# Tuning a nanobody against a TetR-type protein

The target was an HTH tetR-type domain-containing protein, from a family of helix-turn-helix transcriptional regulators. Its binding site combined an arginine-rich loop and helix with neighbouring helices bearing acidic, polar and hydrophobic side chains.

Target sequence: MTAEPVPEPVPEPVPGPVPESRPEPGTVRPGGRTARVRAAVLRAAGDVLAEQGFAHLDLADVARRAEVGKTTVYRRWGSVTGLVADLLGDMAEQSLPRTETGSVLGDLRANAALVRRTLADPRQGALFRAVIAAAACDERTGEALRRFYEVRVAEWVPCVEQGVARGELPAGTDPGEVVRAVSAPLYYALLTSGAAPDSGAAERAAGAAVAAARAGVFVGGV

Starting nanobody: QVQLVESGGGLVQAGGSLRLSCAASGNIASSIIMGWYRQTPGSQRELVATIDSVRRRFAGNTNYVDSVKGRFTISGDNAKNTVYLQMSSLKPEDTAVYYCNLEQLFYWRDEPENYWGQGTQVTVSS

Predicted starting complex, target first:
């Protein structure tokens, strides 16, 4: 059992020699307006999804929450679905990179732990529930969600490929199918139970996927 | 955790050119603002130039302080998480320690993270 009792927060900056003459608090920082507006709008969208669900997501409300002009939000995102697609794209790009531990089991345990920590966070878990429910009913949201998972699966595929190269898994193993098998039970638990998956569920999911892969279950498939 | 390494400073004659580099490493967000600030002894650090990166791409959204417009150009290399400051037509008043800054922006919280380099000296002799 892996002892990871809390979701891992965004790391604080590492202490180092920081010049004391920083820009003073309360001074408007010039530059970065495109990045700041996008971050504020995506944050507001994520908050609405987590708090109220997809049905309540509205561009005007997002603009108000982000303190951004409605015209800017409509022009840049166009629709609620466009906004959700950009949010999912940002989430994929900001997800932590794969872990390389020297074994496929170690690497996929790290993947399962990362997925579990994300789903156990109250805001992120609620966000994923809202987006998955919307994806079931809205084709464009479904396409954006599939793209998100494709990016995340692709990030971890090298761990499985290296496991095959090291002789840990059979030649011909489909690496994408192995990675998907790690996370699938965690997402299922999120949707079908009243509780986020625990660290034991993550360990079992990784162990089960690797055991199946060793047995050749993922050989020869697409 | 982000670390910044500046390079490219030095001594140059008035009218000359220098190119500063700032390489960022560590767990870098997809939405960041990178830039250069400069400071002379006894003064507050002042902005020189910034460039936005959105979805891990520097898109040419730049900002400059008036005193360097037309002389300095900021640019970025997406693959290396590196920004450059091309300084031309240098003047003695450009003499300062130049610091790289990286500000990370997040969809899940309001407060950005800020990181600073160690600084690199630029000296412009008359």
């Amino acid at each position: 059992m892996t002892a990871e009792p809390v979701p891992e927060p965004v790391p604080e900056p590492v202490p180092g020699p920081v010049p004391e003459s920083r820009p003073e608090p309360g001074t408007v920082r010039p530059g970065g307006r495109t990045a700041r507006v996008r971050a504020a709008v995506l944050r507001a969208a994520g908050d609405v999804l987590a708090e109220q669900g997809f049905a309540h997501l509205d561009l005007a409300d997002v603009a108000r929450r982000a303190e951004v002009g409605k015209t800017t939000v409509y022009r840049r995102w166009g629709s609620v679905t466009g906004l959700v697609a950009d949010l999912l794209g940002d989430m994929a790009e900001q997800s932590l990179p794969r872990t390389e531990t020297g074994s496929v089991l170690g690497d996929l345990r790290a993947n399962a732990a990362l997925v579990r920590r994300t789903l156990a966070d109250p805001r992120q878990g609620a966000l994923f529930r809202a987006v998955i429910a919307a994806a079931a009913c809205d084709e464009r949201t479904g396409e954006a969600l599939r793209r998100f998972y494709e990016v995340r699966v692709a990030e971890w595929v090298p761990c499985v490929e290296q496991g095959v190269a090291r002789g840990e898994l059979p030649a011909g193993t489909d690496p994408g199918e192995v990675v998907r098998a790690v996370s699938a039970p965690l997402y299922y638990a999120l949707l079908t139970s009243g509780a986020a998956p625990d660290s034991g569920a993550a360990e079992r999911a990784a162990g089960a996927a690797v055991a199946a892969a060793r047995a050749g279950v993922f050989v020869g498939g697409v | 955790q982000v670390q910044l390494v500046e390079s490219g400073g030095g001594l140059v004659q008035a009218g000359g050119s220098l190119r500063l580099s700032c390489a960022a490493s560590g767990n870098i967000a997809s939405s960041i603002i990178m830039g250069w600030y400069r400071q002379t002894p006894g003064s507050q650090r002042e902005l020189v130039a910034t460039i936005d990166s959105v979805r891990r791409r520097f898109a040419g959204n730049t900002n400059y302080v008036d005193s360097v417009k037309g002389r300095f150009t900021i640019s970025g290399d997406n693959a290396k998480n590196t920004v450059y400051l091309q300084m031309s037509s240098l003047k003695p008043e450009d003499t300062a320690v130049y610091y790289c800054n990286l500000e990370q922006l997040f969809y899940w919280r309001d407060e950005p993270e800020n990181y600073w380099g160690q600084g690199t000296q630029v000296t412009v002799s008359s």

Every structure and binding outcome described here was computed, not measured. Residues are numbered sequentially along each chain, without an antibody numbering scheme.

## 1. Trp108Ala

In the starting nanobody, the first parent sequence, Trp108 of CDR3 rested against the target's Gln94. The alanine mutant was predicted to bind far more weakly. No reliable pose emerged, suggesting that the large ring helped seat the loop.

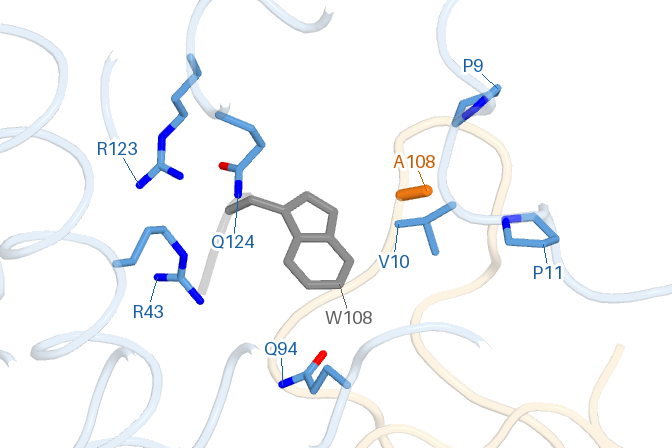
Trp108Ala overlaid on the parent pose near target Gln94, with the old side chain gray, the new one orange and target residues blue. Each close-up shows one of several predicted models, with close polar atoms joined by dashes; the text counts only contacts that most of the models share.

## 2. Tyr107Asp

Tyr107 of CDR3 touched target Leu42, Leu87 and Met91 and hydrogen-bonded to Gln124 and, through its backbone, Arg123. Aspartate was predicted to be strongly deleterious, leaving no dependable pose. A short, charged side chain probably suited this hydrophobic patch poorly.

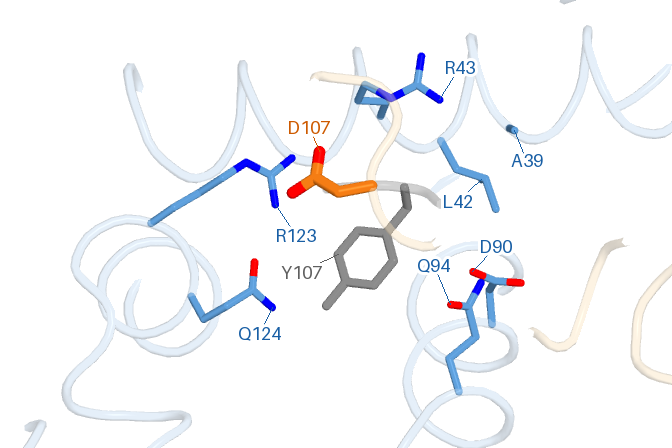
Tyr107Asp overlaid on the parent pose near target Leu42, Arg123 and Gln124.

## 3. Asp52Tyr and Phe106Ile

Asp52 of CDR2 hydrogen-bonded to the target backbone at Gly32, Thr34 and Ala35, while the backbone of CDR3's Phe106 bonded to target Arg43. Predicted binding was much weaker after both replacements, and the complex could not be placed reliably. Tyrosine may have crowded the target backbone, though either change could have been responsible.

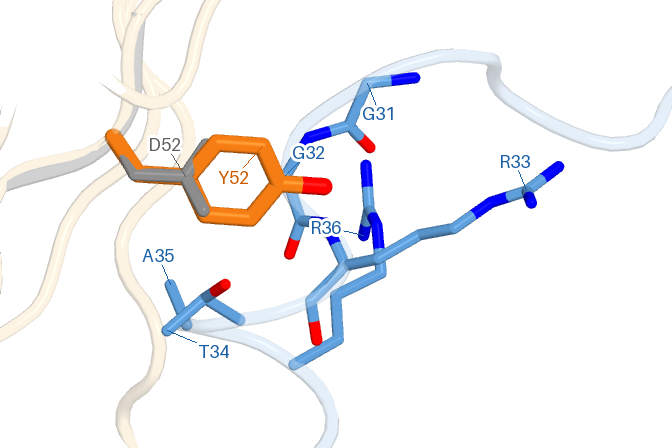
Asp52Tyr overlaid on the parent pose beside target Gly32, Thr34 and Ala35.

## 4. Ala29Thr

Ala29 of CDR1 only grazed target Gln94. With threonine, the nanobody was predicted to bind more tightly, and it became the parent sequence. The larger side chain lay against Gln94, plausibly filling a gap. Nearby, binder Ser30 switched a hydrogen bond from target Gln94 to Arg38.

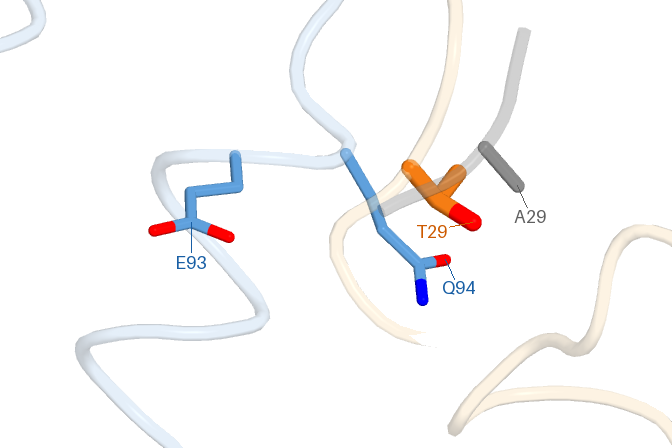
Ala29Thr beside target Glu93 and Gln94.

## 5. Asp52Glu

Binder Asp52 now hydrogen-bonded along the target backbone from Gly32 to Ala35. Lengthening it to glutamate was predicted to be neutral, so the parent sequence stayed. The pose shifted, but Glu52 still bonded to most of that stretch, suggesting that either acid could serve there.

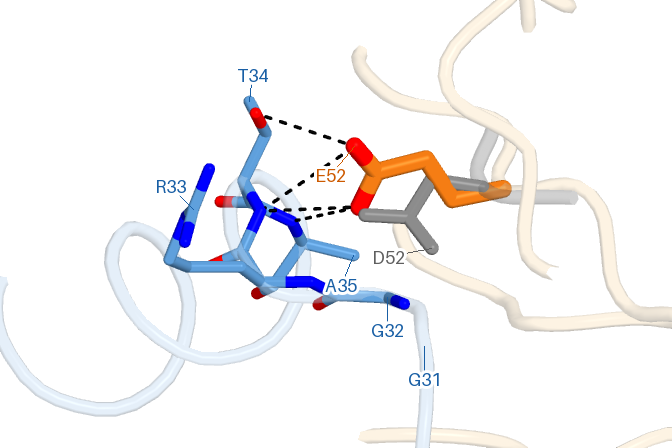
Asp52Glu beside target Gly31 through Ala35.

## 6. Arg55Gly and Arg109Lys

Arg55 of CDR2 formed a salt bridge with target Asp86 but sat near the like-charged target Arg38. Arg109 of CDR3 bonded through its backbone to target Arg43. Predicted binding was about unchanged, and neither replacement was kept. In a shifted pose, Lys109 retained the backbone bond and Gly55 made little contact. Losing an attraction and a repulsion together may have balanced out.

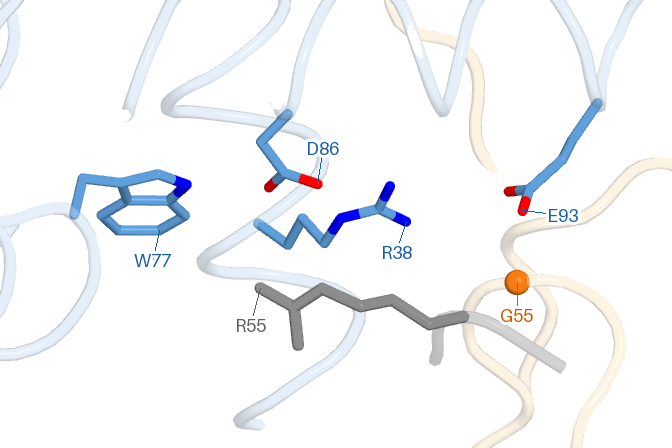
Arg55Gly near target Arg38, Asp86 and Glu93.

## 7. Glu103Gln and Trp108His

In CDR3, Glu103 formed salt bridges with target Arg29 and Arg36, while Trp108 now touched target Pro7 and hydrogen-bonded to Gln94. Together, the replacements were predicted to be highly deleterious. No trustworthy pose remained, perhaps owing to the lost charge, the smaller ring or both.

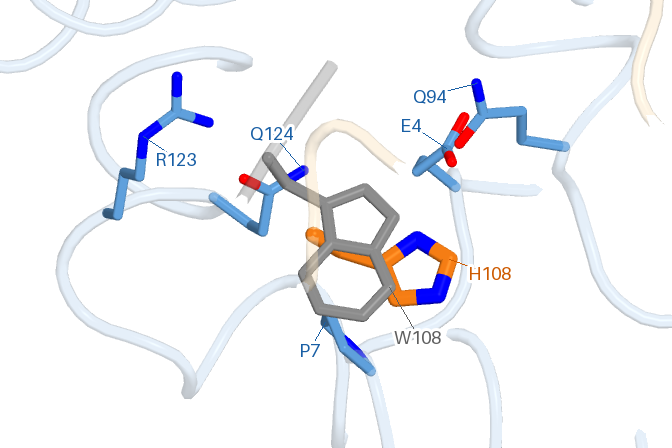
Trp108His overlaid on the parent pose near target Pro7 and Gln94.

## 8. Pro112Ala

Pro112 of CDR3 lightly brushed target Arg29. The mutant was predicted to bind more weakly. Ala112 made no lasting contact, and binder Ser30, Arg56 and Trp108 lost polar links to the target. Because proline restricts the backbone, its role may have been to shape the loop.

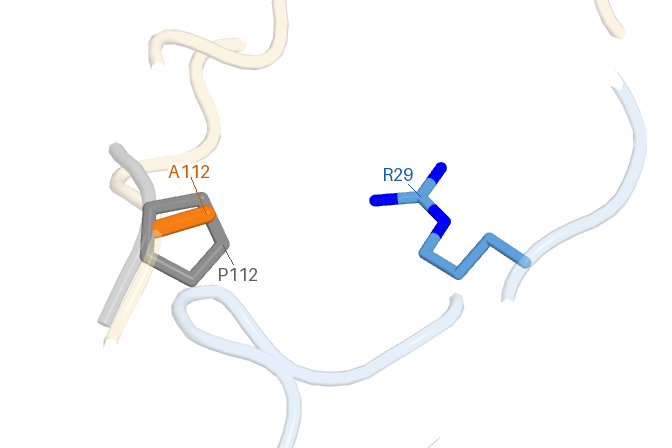
Pro112Ala near target Arg29.

## 9. Ile33Arg and Phe106Val

Ile33 of CDR1 nestled against target Gly32, Ala35 and Arg36, and binder Phe106 made its backbone bond to target Arg43. Far weaker binding was predicted for this mutant, which had no credible pose. Arginine may have been repelled by Arg36, but its effect was not separated from valine's.

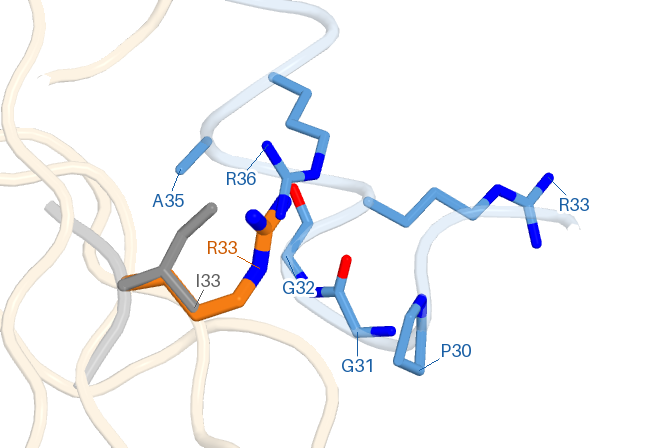
Ile33Arg overlaid on the parent pose near target Gly32, Ala35 and Arg36.

## 10. Ser30His

Ser30 of CDR1 hydrogen-bonded to target Arg38 and Asp90 and touched Glu93. Histidine was predicted to be severely deleterious. It bonded to Glu93 instead, and binder Trp108 lost its hydrogen bond to target Gln94. A small hydroxyl probably fitted between Arg38 and Asp90 where a ring could not.

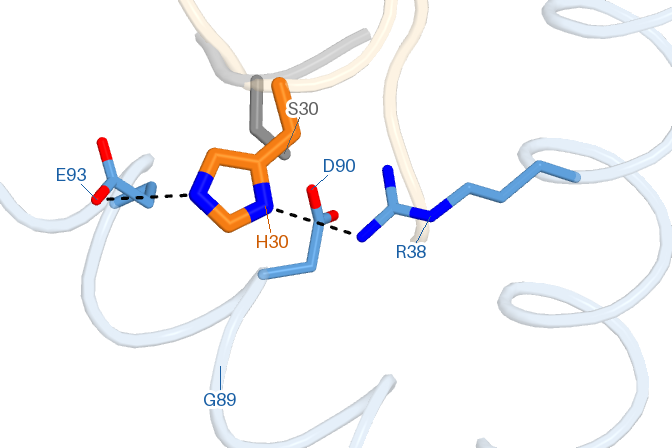
Ser30His among target Arg38, Asp90 and Glu93.

## 11. Ile28Ser and Arg109Phe

Ile28 of CDR1 scarcely reached target Glu93, and binder Arg109 held target Arg43 through its backbone. The double mutant was predicted to bind much more weakly and gave no reliable pose. The old contacts did not explain so large a loss.

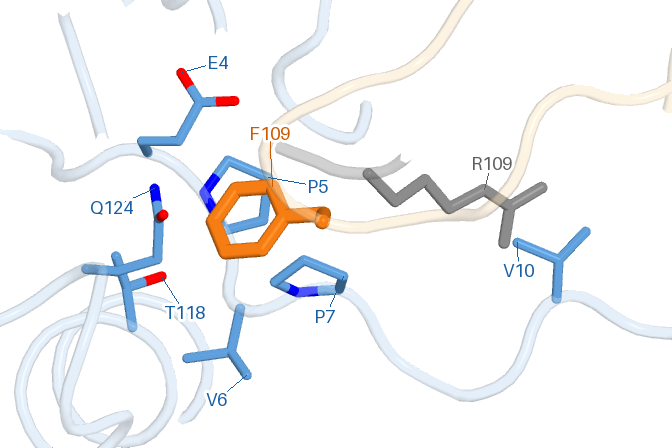
Arg109Phe overlaid on the parent pose near target Glu4, Pro7 and Gln124.

## 12. Arg55Tyr

Binder Arg55 still paired with target Asp86, close to the target's positive Arg38. Tyrosine was predicted to be beneficial and joined Thr29 in the parent sequence. It lay against both target residues and hydrogen-bonded to each. Like glycine, it presumably relieved the repulsion, but it also supplied contacts that glycine could not.

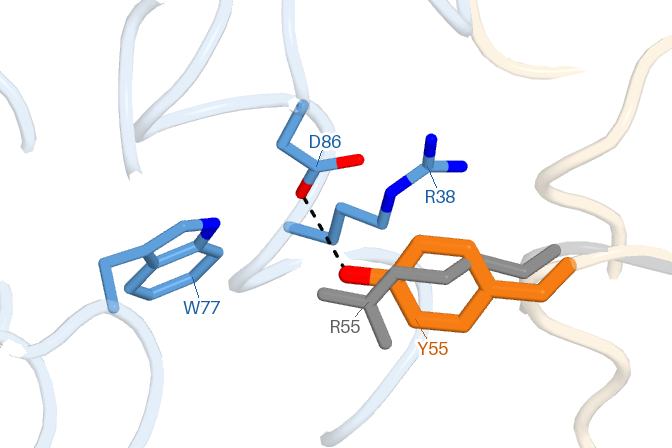
Arg55Tyr beside target Arg38, Trp77 and Asp86.

## 13. Asn27His and Asp110Pro

Asn27 of CDR1 had no persistent target contact, whereas Asp110 of CDR3 formed a salt bridge with target Arg43. Tighter binding was predicted, and both replacements entered the parent sequence. His27 hydrogen-bonded to the backbone of target Ser95, Pro110 leaned on Arg43, and binder Phe106 gained contact with target Gln94. The new bond or a stiffer loop may have outweighed the lost salt bridge, but neither replacement was tested alone.

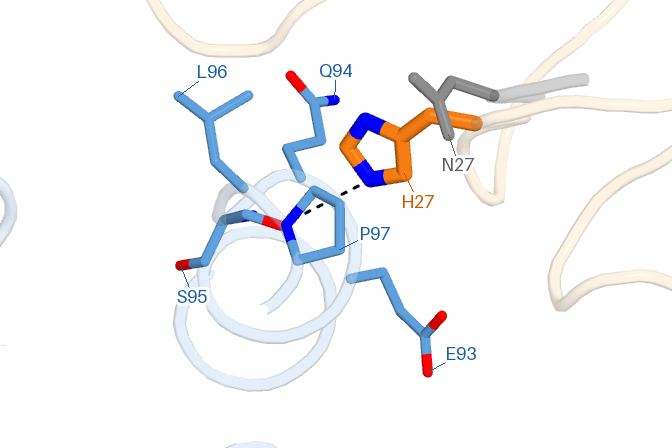
Asn27His near target Gln94, Ser95 and Pro97.

## 14. Phe106Asn

Binder Phe106 now touched target Gln94 besides making its backbone bond to target Arg43. Asparagine was predicted to weaken binding. The backbone bond survived, but the pose shifted and the residue's contact with Gln94 vanished, suggesting that the ring itself was useful.

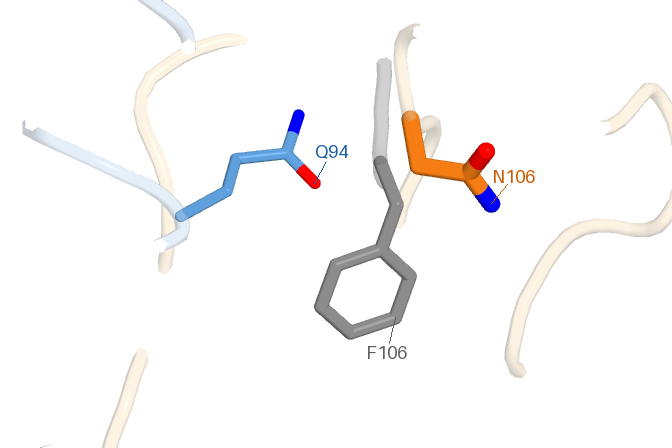
Phe106Asn beside target Gln94.

## 15. Asp52Glu and Glu111Lys

Binder Asp52 gripped the target backbone at Gly32, Thr34 and Ala35, while Glu111 of CDR3 had no stable target partner. The pair of replacements was predicted to be neutral and was not retained. Glu52 again bonded to that region, and Lys111 stayed unengaged, which probably explained why the charge reversal was tolerated.

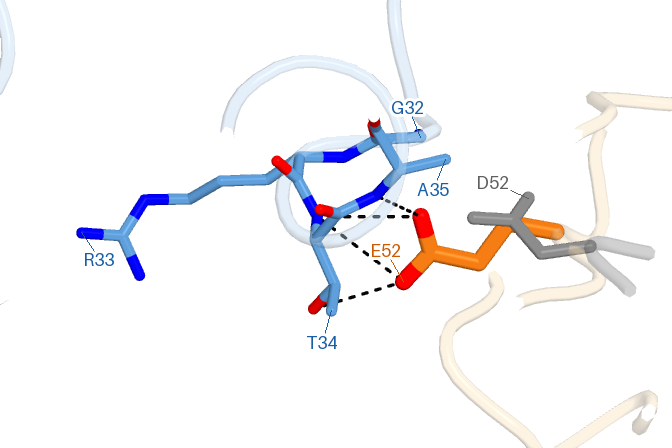
Asp52Glu beside target Gly32 through Ala35.

## 16. His27Asn and Leu105Phe

Binder His27 bonded to target Ser95, and Leu105 of CDR3 sat against target Ala35, Arg36 and Ala39. This combination was predicted to be deleterious. Asn27 lost the bond, and although Phe105 kept leucine's contacts, binder Ile33 parted from Ala35 and Arg36. The missing bond, crowding by phenylalanine or both could have been the cause.

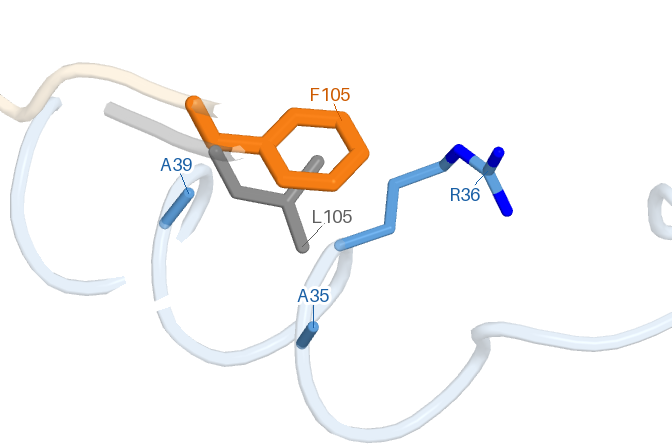
Leu105Phe against target Ala35, Arg36 and Ala39.

## What this target wants from a binder

The best design was mutant 13, carrying Asn27His, Ala29Thr, Arg55Tyr and Asp110Pro. It was predicted to bind far more tightly than the starting nanobody, with a confidently modelled interface.

Final sequence: QVQLVESGGGLVQAGGSLRLSCAASGHITSSIIMGWYRQTPGSQRELVATIDSVYRRFAGNTNYVDSVKGRFTISGDNAKNTVYLQMSSLKPEDTAVYYCNLEQLFYWRPEPENYWGQGTQVTVSS

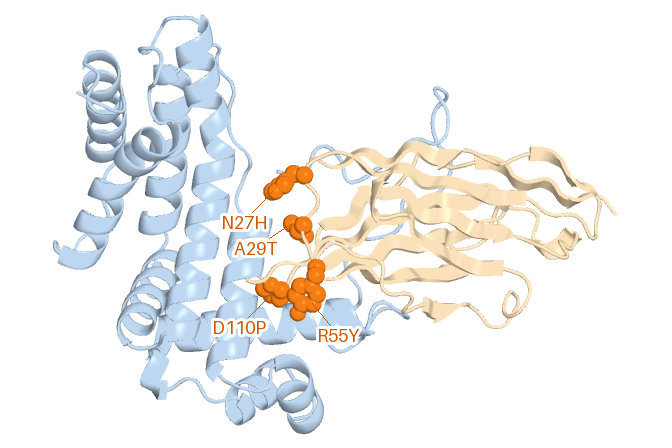
The final complex, with the target pale blue, the binder pale orange and side chains differing from the start as orange spheres.

In the binder's CDR1, the predictions favored a small hydroxyl at position 30 between target Arg38 and Asp90, and threonine at 29 against target Gln94. In CDR2, they favored either acid at 52 facing the target backbone, and an uncharged, hydrogen-bonding ring at 55 bridging target Arg38 and Asp86. In CDR3, they favored aromatic residues at 106 to 108, around target Gln94 and the Leu87 and Met91 patch, along with proline at 112. Binder His27 and Pro110 were favored as a pair.

Double mutants gave less certain support for keeping the binder's aliphatic Ile33 and Leu105 against target Ala35 and Arg36, and its acidic Glu103 between target Arg29 and Arg36. The predictions argued most clearly against a bulky residue at binder position 30, an acid at 107 and removing the ring at 108.